Biochemist: The target is a CENP-V/GFA domain-containing protein from Bdelloidea.

Target sequence: MAASTISGKCLCGQISVSVPQDAFNKTENVGICYCINCRQSGGCLASYNLYLSEEDVKIEGQPKLYQDPNTDSGTTVERAFCNNCGSPVYGRNPKFIGLIAVRLGLFNPLPKPGMALYCKNRPDWNKGTIDGVQEHEAMPEFTEDLKKWLQEKGVVI

Starting binder: GEEDEEDDEDEREEIEKFIKYIKVYLIFLRMELRTNQRRMRRVKKQIKKADNGEDKEEYKKKLRKLRRQYSELKKEKDTLKEILEKLKEMLQ

Backbone model:
């Protein structure tokens, strides 16, 4: 009956996060985000995330929540962290219904990422690439600008 | 000329950028749709097991919401897949 799981914990151990082992095996669901808010919330160059259904994640302990309204996606992102040790735990963007971004820094070993987002925010001195990672200048959104661009190029939608 | 070749290369790079964007969105949409389907299955079981009409009607309201969400996500996914195919044709 039991599905294989892997667990991570915050620096002090008060928060524990468990996810399915097979989610770790899907590199397409592992991403690096260079958005400024991730940099600020983690005190690091980027966040390193596993994206999955929130129903597949078990969180033990009580992370503190910050509702971050000033994001590049235009939505308020819920950021969870341990209020004792400061470890980031997850981010949840309501634009992606039922999904959660678990901070992989809580885990060992670390899975290979398949994508990197908001690479336009990478510093000039950090230009290295990770083999096999798809890089994106921003987090793409389907917008009127994309539709307009396609129409100007003669693409009928 | 050289300007024509540069313009063609810039256009190809832009098309490839949009293709990559759409592929990322499709990954998230597939996860959202799968999550929604699991929720719908759960709610349908709750409807069958409900002992009173008030609880049953609350679950039916939840199922209707999930069905609307599914329809919206599916339409977005289908639109992005159509755009993706047209962009691939432009590269050929």
């Amino acid at each position: 009956m039991a599905a294989s799981t892997i667990s991570g914990k915050c620096l002090c151990g008060q928060i524990s996060v468990s996810v399915p082992q097979d989610a770790f095996n899907k590199t397409e669901n592992v991403g690096i985000c260079y958005c400024i808010n991730c940099r600020q919330s983690g005190g690091c160059l980027a966040s390193y995330n596993l994206y999955l259904s929130e129903e597949d994640v078990k969180i033990e302990g009580q992370p503190k929540l910050y509702q971050d309204p000033n994001t590049d996606s235009g939505t308020t992102v819920e950021r969870a962290f341990c209020n004792n040790c400061g470890s980031p735990v997850y981010g949840r963007n309501p634009k992606f219904i039922g999904l959660i971004a678990v901070r992989l820094g809580l885990f060992n070993p670390l899975p290979k990422p398949g994508m990197a987002l908001y690479c336009k925010n990478r510093p000039d001195w950090n230009k290295g690439t990770i083999d096999g990672v798809q890089e994106h200048e921003a987090m793409p959104e389907f917008t009127e600008d994309l539709k307009k661009w396609l129409q100007e190029k003669g693409v009928v939608i | 000329g050289e300007e024509d070749e540069e313009d063609d290369e810039d256009e190809r790079e832009e098309i490839e950028k949009f293709i990559k964007y759409i592929k990322v969105y499709l990954i998230f949409l597939r996860m959202e749709l799968r999550t929604n389907q699991r929720r719908m299955r759960r709610v349908k079981k709750q409807i069958k097991k409900a002992d009173n009409g008030e609880d049953k009607e609350e679950y039916k309201k939840k199922l209707r919401k999930l069905r609307r969400q599914y329809s919206e996500l599916k339409k977005e996914k289908d639109t992005l897949k159509e755009i993706l195919e047209k962009l691939k044709e432009m590269l050929q």

Structural biologist: All structures and outcomes here are computed predictions, so experiments might show something different.

Biochemist: What does E11K+Y25V do to the starting binder?

Structural biologist: Binder Glu11 grazes target Lys153, and Tyr25 rests on target Pro140. The pair is predicted to be tolerated, without gain, so the start remains the reference. Lys11 finds no steady partner, while valine keeps the proline contact, which may suffice here.

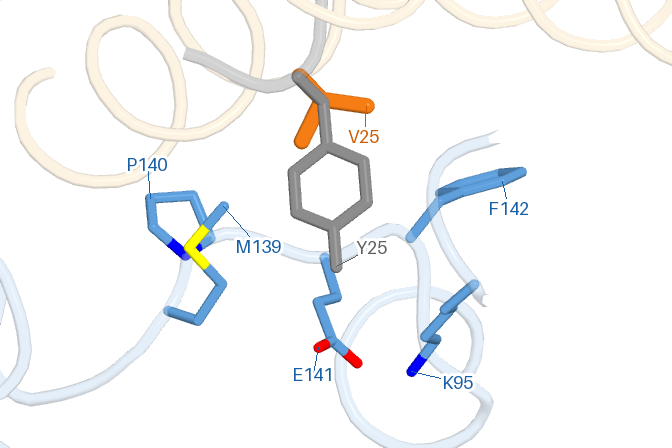
Y25V near target Pro140, with the old side chain gray, the new one orange and target residues blue. Here and below, any dashes link polar atoms that lie close in one sampled model; the text follows the consensus of the predictions, so the two can differ.

Biochemist: What about E32K+R42K+Q69P?

Structural biologist: Glu32 lies against target Phe96, Ile97 and Leu99, hydrogen-bonding to the Ile97 backbone. Arg42 pairs with target Glu55, and Gln69 brushes Ile97. This is a far poorer predicted binder. It cannot be placed reliably on the target; charge reversal or a helix-breaking proline could be responsible.

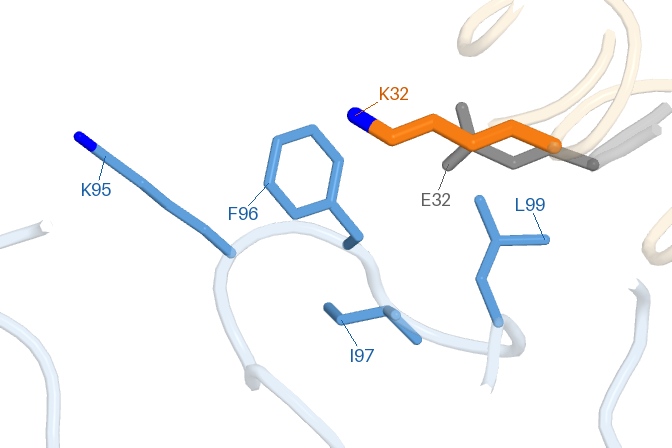
E32K beside target Phe96, Ile97 and Leu99.

Biochemist: And Y21D+E32M?

Structural biologist: Tyr21 leans on target His136, and Glu32 occupies that same patch. The result is superior by the score and becomes the reference. Asp21 hydrogen-bonds to His136 and touches target Pro140, while Met32 keeps all three hydrophobic neighbours. Methionine plausibly suits them better than a carboxylate, though neither substitution is tested alone.

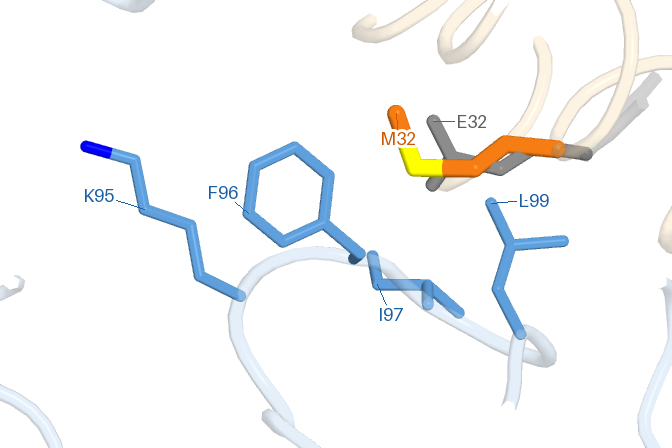
E32M with target Phe96, Ile97 and Leu99.

Biochemist: How does E11Y+M32V compare?

Structural biologist: Glu11 now forms a salt bridge with target Lys153, and Met32 covers the hydrophobic patch. The pair is predicted to be severely damaging. Tyr11 trades the bridge for packing against target Trp149 and Lys153, and Val32 loses target Ile97. Both the lost charge and the shorter reach may matter.

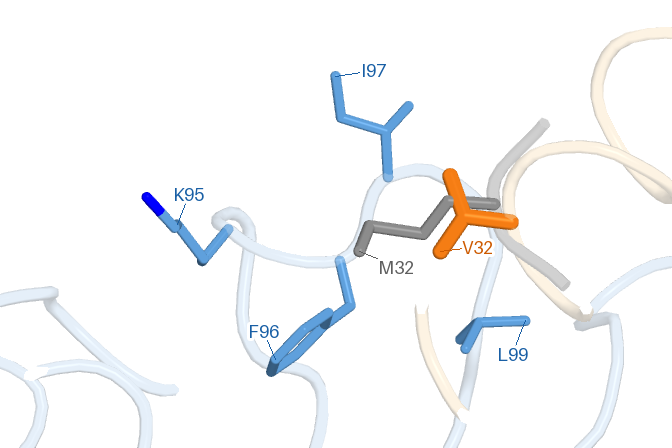
M32V facing target Phe96, Ile97 and Leu99.

Biochemist: What happens with K17F+R39E+Q69E?

Structural biologist: Lys17 touches target Glu137, Arg39 bridges target Glu54 and Glu55, and Gln69 skims target Ile97. This variant is far inferior by the score. Phe17 and Glu69 pack against the same partners, but Glu39 puts negative charge beside Glu55, making repulsion a likely contributor.

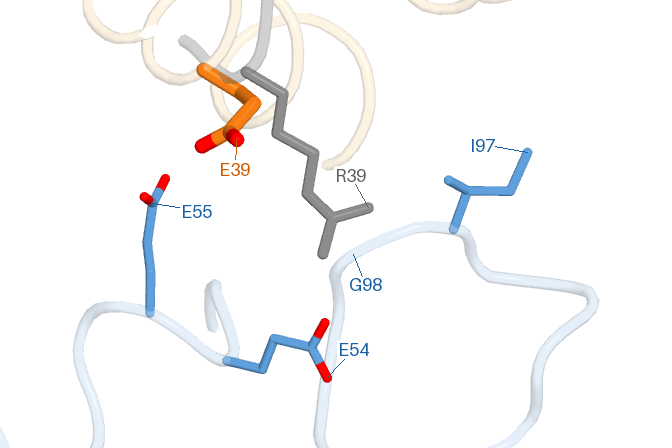
R39E near target Glu54 and Glu55.

Biochemist: And with I15M+R39H?

Structural biologist: Ile15 sits against target Trp149, and Arg39 holds its two salt bridges. The design is a poorer predicted binder. Met15 retains the tryptophan contact, but His39 hardly reaches target Glu55. Histidine, shorter and mostly neutral, probably cannot replace arginine's charge pairing.

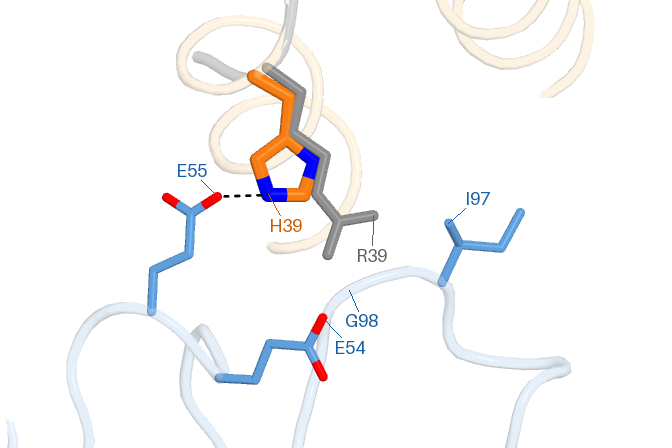
R39H beside target Glu54 and Glu55.

Biochemist: How does the round with R38M+I83A go?

Structural biologist: Arg38 pairs with target Asp56, and Ile83 contacts target Leu150 and Ile157. The substitutions are predicted to be tolerated, leaving the reference unchanged. Met38 rests on target Glu55 and Ala83 has no lasting contact, suggesting that neither original side chain is essential.

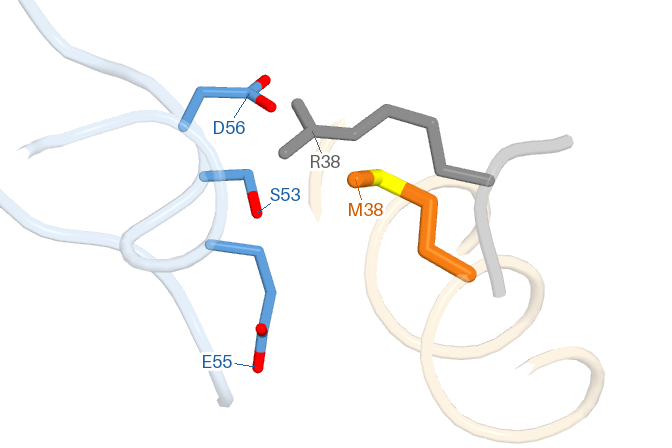
R38M near target Glu55 and Asp56.

Biochemist: What of K20R+I83A+K86Q?

Structural biologist: Lys20 grazes target Gln134 and His136, Ile83 meets target Leu150 and Ile157, and Lys86 touches target Val155. The set is predicted to be advantageous and becomes the reference. Arg20 settles on Gln134, Ala83 touches Leu150, and Gln86 adds packing and a backbone hydrogen bond with target Val156. Binder Glu14 also gains polar bonds to target Trp149 and Lys153. These additions may explain the gain, but no substitution can take sole credit.

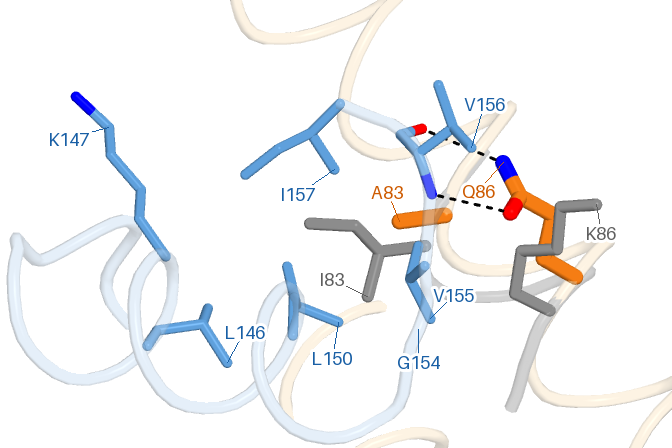
I83A+K86Q near target Leu150, Val155, Val156 and Ile157.

Biochemist: From there, what does R42H+A83L do?

Structural biologist: Arg42 bridges to target Glu55, and Ala83 lies on target Leu150. The pair is inferior by the score. His42 has no stable partner, and Leu83 shifts to target Leu146. The missing bridge may contribute, as may the loss of binder Glu14's polar bonds.

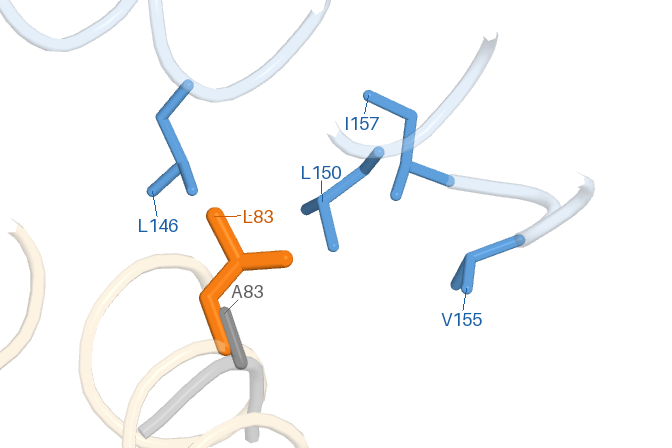
A83L beside target Leu146 and Leu150.

Biochemist: How about E14G+M31Y+E76F?

Structural biologist: Glu14 engages target Trp149 and Lys153, Met31 touches target Tyr51 and Leu99, and Glu76 meets target Phe142. The combination is predicted to be damaging. Tyr31 adds contacts, including a hydrogen bond to target Asn29, and Phe76 keeps Phe142, but Gly14 loses both partners. That loss, with glycine's tendency to loosen helices, may outweigh the additions.

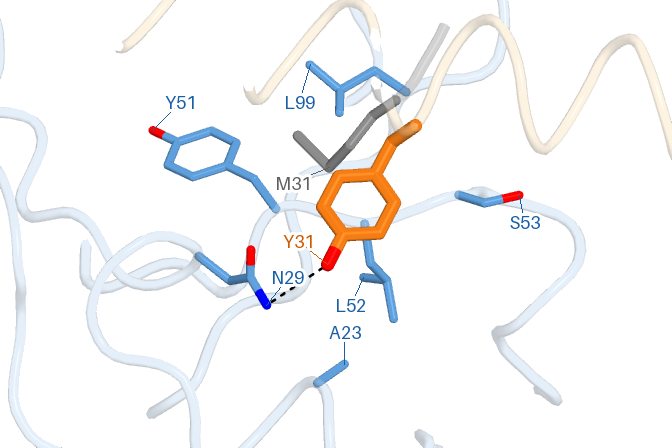
M31Y among target Asn29, Tyr51 and Leu99.

Biochemist: And E13A+K23Q+M31Q?

Structural biologist: Of these binder residues, only Met31 steadily touches the target, at Tyr51 and Leu99. A poorer predicted binder results. Gln31 hydrogen-bonds to the target's Ser53 backbone but leaves Tyr51, while the other two stay unengaged. Methionine's flexible, nonpolar chain may fit this spot better.

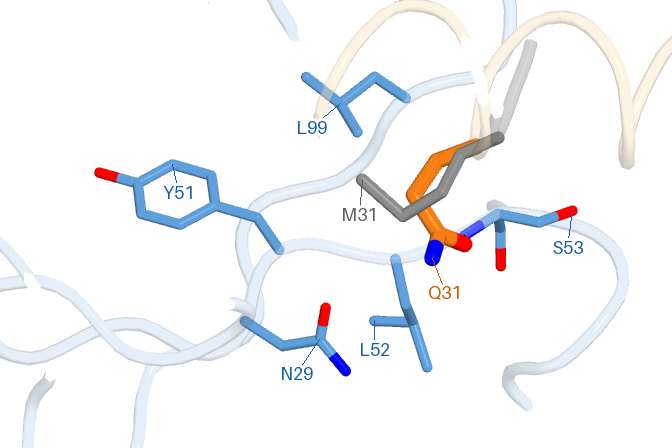
M31Q near target Tyr51, Ser53 and Leu99.

Biochemist: What does F18N+E76A+L87Q bring?

Structural biologist: Phe18 and Leu87 together cover target Leu146, Trp149, Leu150 and Val155, while Glu76 touches target Phe142. The set is predicted to be strongly damaging. Asn18 keeps only Leu146, Gln87 disengages, and Ala76 just brushes Val155. Polar replacements probably leave this hydrophobic surface poorly covered.

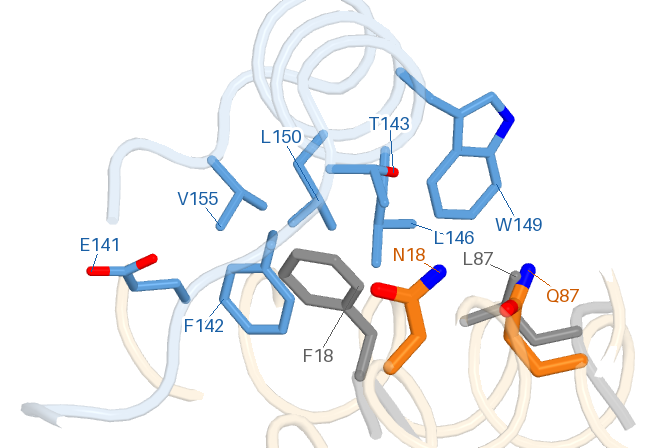
F18N+L87Q facing target Leu146, Trp149, Leu150 and Val155.

Biochemist: How does Y25N+E76R fare?

Structural biologist: Tyr25 now spans target Phe96, Pro140, Glu141 and Phe142, sharing the last with binder Glu76. By the score, the variant is inferior. Asn25 hydrogen-bonds to the target backbone, but neither new residue holds Phe142. The polar bonds apparently do not repay the lost packing.

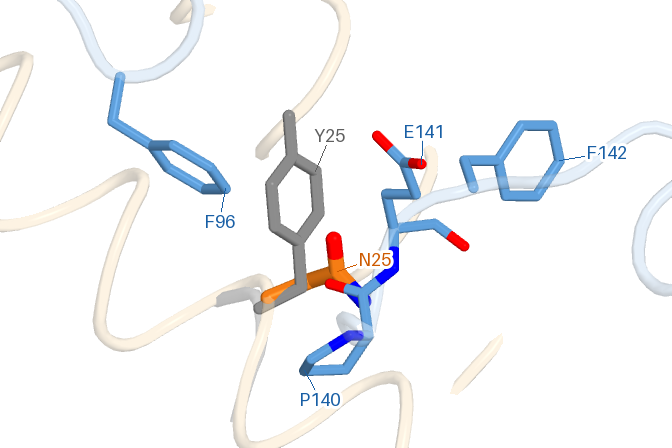
Y25N beside target Pro140, Glu141 and Phe142.

Biochemist: And E14F+Y25L+L87R?

Structural biologist: Glu14 bonds to target Trp149 and Lys153, Tyr25 has those same four neighbours, and Leu87 contacts target Trp149, Leu150 and Val155. This is a poorer predicted binder. Phe14 moves to target Asp145, Leu25 loses both phenylalanines, and Arg87 only skims Trp149. Since valine was tolerated at position 25 in the starting design, disruption around the tryptophan may matter more.

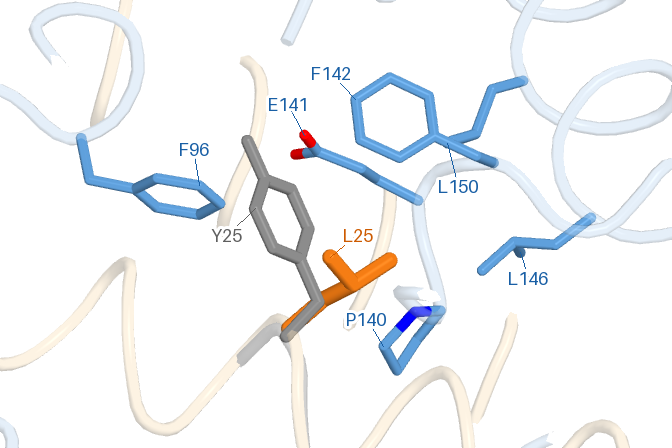
Y25L near target Pro140, Glu141 and Leu146.

Biochemist: What about V24I+R39K?

Structural biologist: Val24 touches target His136 and Pro140, and Arg39 bridges target Glu54 and Glu55. The pair is predicted to be damaging. Ile24 exchanges His136 for target Met115, and Lys39 bridges only Glu54. Arginine's broad charged group may serve two carboxylates better than lysine's amine can.

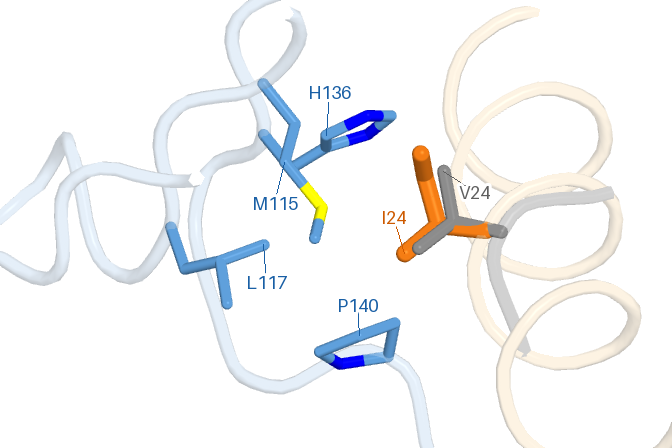
V24I among target Met115, His136 and Pro140.

Biochemist: How does the round with R38A+R42L+M90Q go?

Structural biologist: The two arginines pair with target Asp56 and Glu55, and Met90 rests on target Lys153. The design is inferior by the score. Gln90 hydrogen-bonds to that lysine's backbone and Ala38 touches Glu55, but both bridges vanish, along with binder Arg39's bridge to Glu55. Too little positive charge probably remains here.

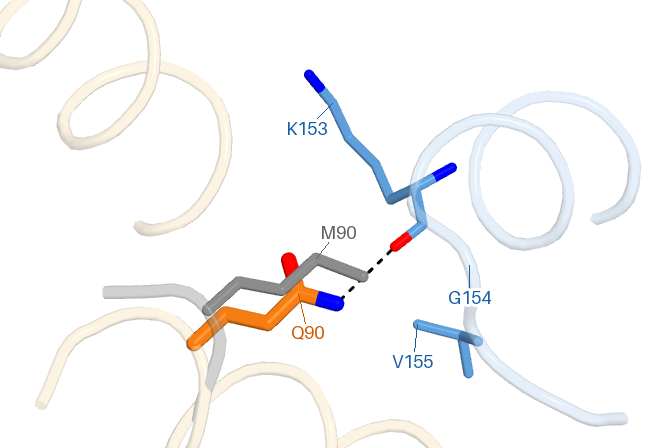
M90Q beside target Lys153, Gly154 and Val155.

Biochemist: And E14A+R39M?

Structural biologist: Glu14 holds target Trp149 and Lys153, while Arg39 pairs with target Glu54 and Glu55. These substitutions are predicted to be damaging. Ala14 scarcely reaches Trp149, and Met39 merely lies against Glu55. Losing salt bridges at both sites is the likely cost.

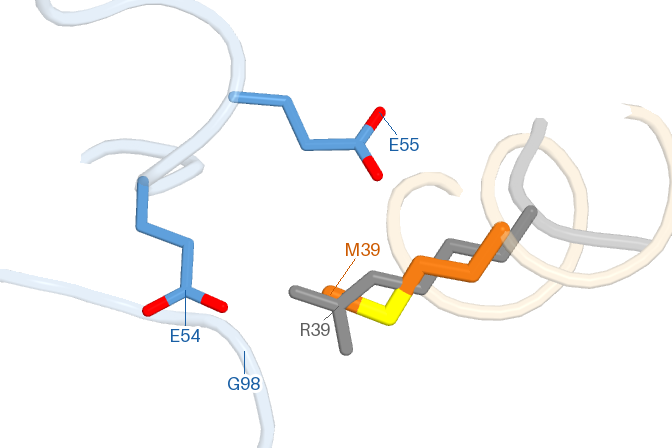
R39M near target Glu54 and Glu55.

Biochemist: Which design comes out best overall?

Structural biologist: The one carrying K20R+Y21D+E32M+I83A+K86Q. It is a far better predicted binder than the start, with a confidently modelled interface.

Final binder: GEEDEEDDEDEREEIEKFIRDIKVYLIFLRMMLRTNQRRMRRVKKQIKKADNGEDKEEYKKKLRKLRRQYSELKKEKDTLKEALEQLKEMLQ

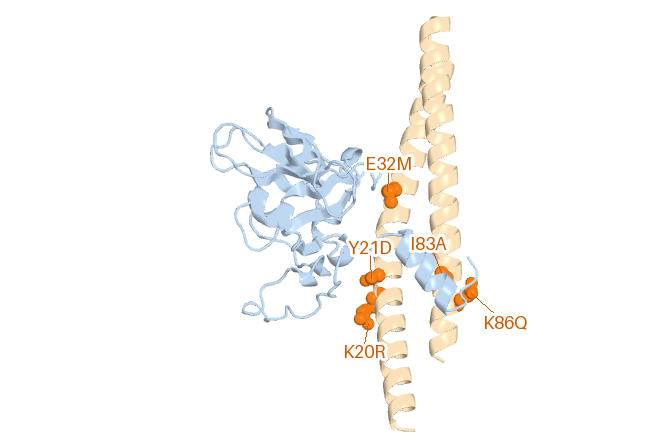
The final complex, with the target pale blue, the binder pale orange and the substituted side chains as orange spheres.

Biochemist: So what does this target want from a binder?

Structural biologist: The predictions favor hydrophobic packing flanked by matched charges, although combined substitutions leave individual roles inferred. Binder Phe18 and Leu87 cover the target helix around Trp149, while Phe28, Met31 and Met32 cover the patch around target Tyr51, Phe96 and Leu99. Between them, Tyr25 spreads over the target's Pro140 loop and Asp21 hydrogen-bonds to target His136.

At one end, binder Glu11 and Glu14 complement target Lys153; at the other, Arg39 and Arg42 meet target Glu54 and Glu55. Arg20 and Gln86 belong to a favored set, alanine suffices at binder position 83, and Arg38 appears replaceable.

The predictions argue against polar residues at binder positions 18 and 87, lysine or valine at 32, and proline within a helix. They also disfavor giving up Glu14, Arg39 or Arg42, especially for a negative charge at position 39.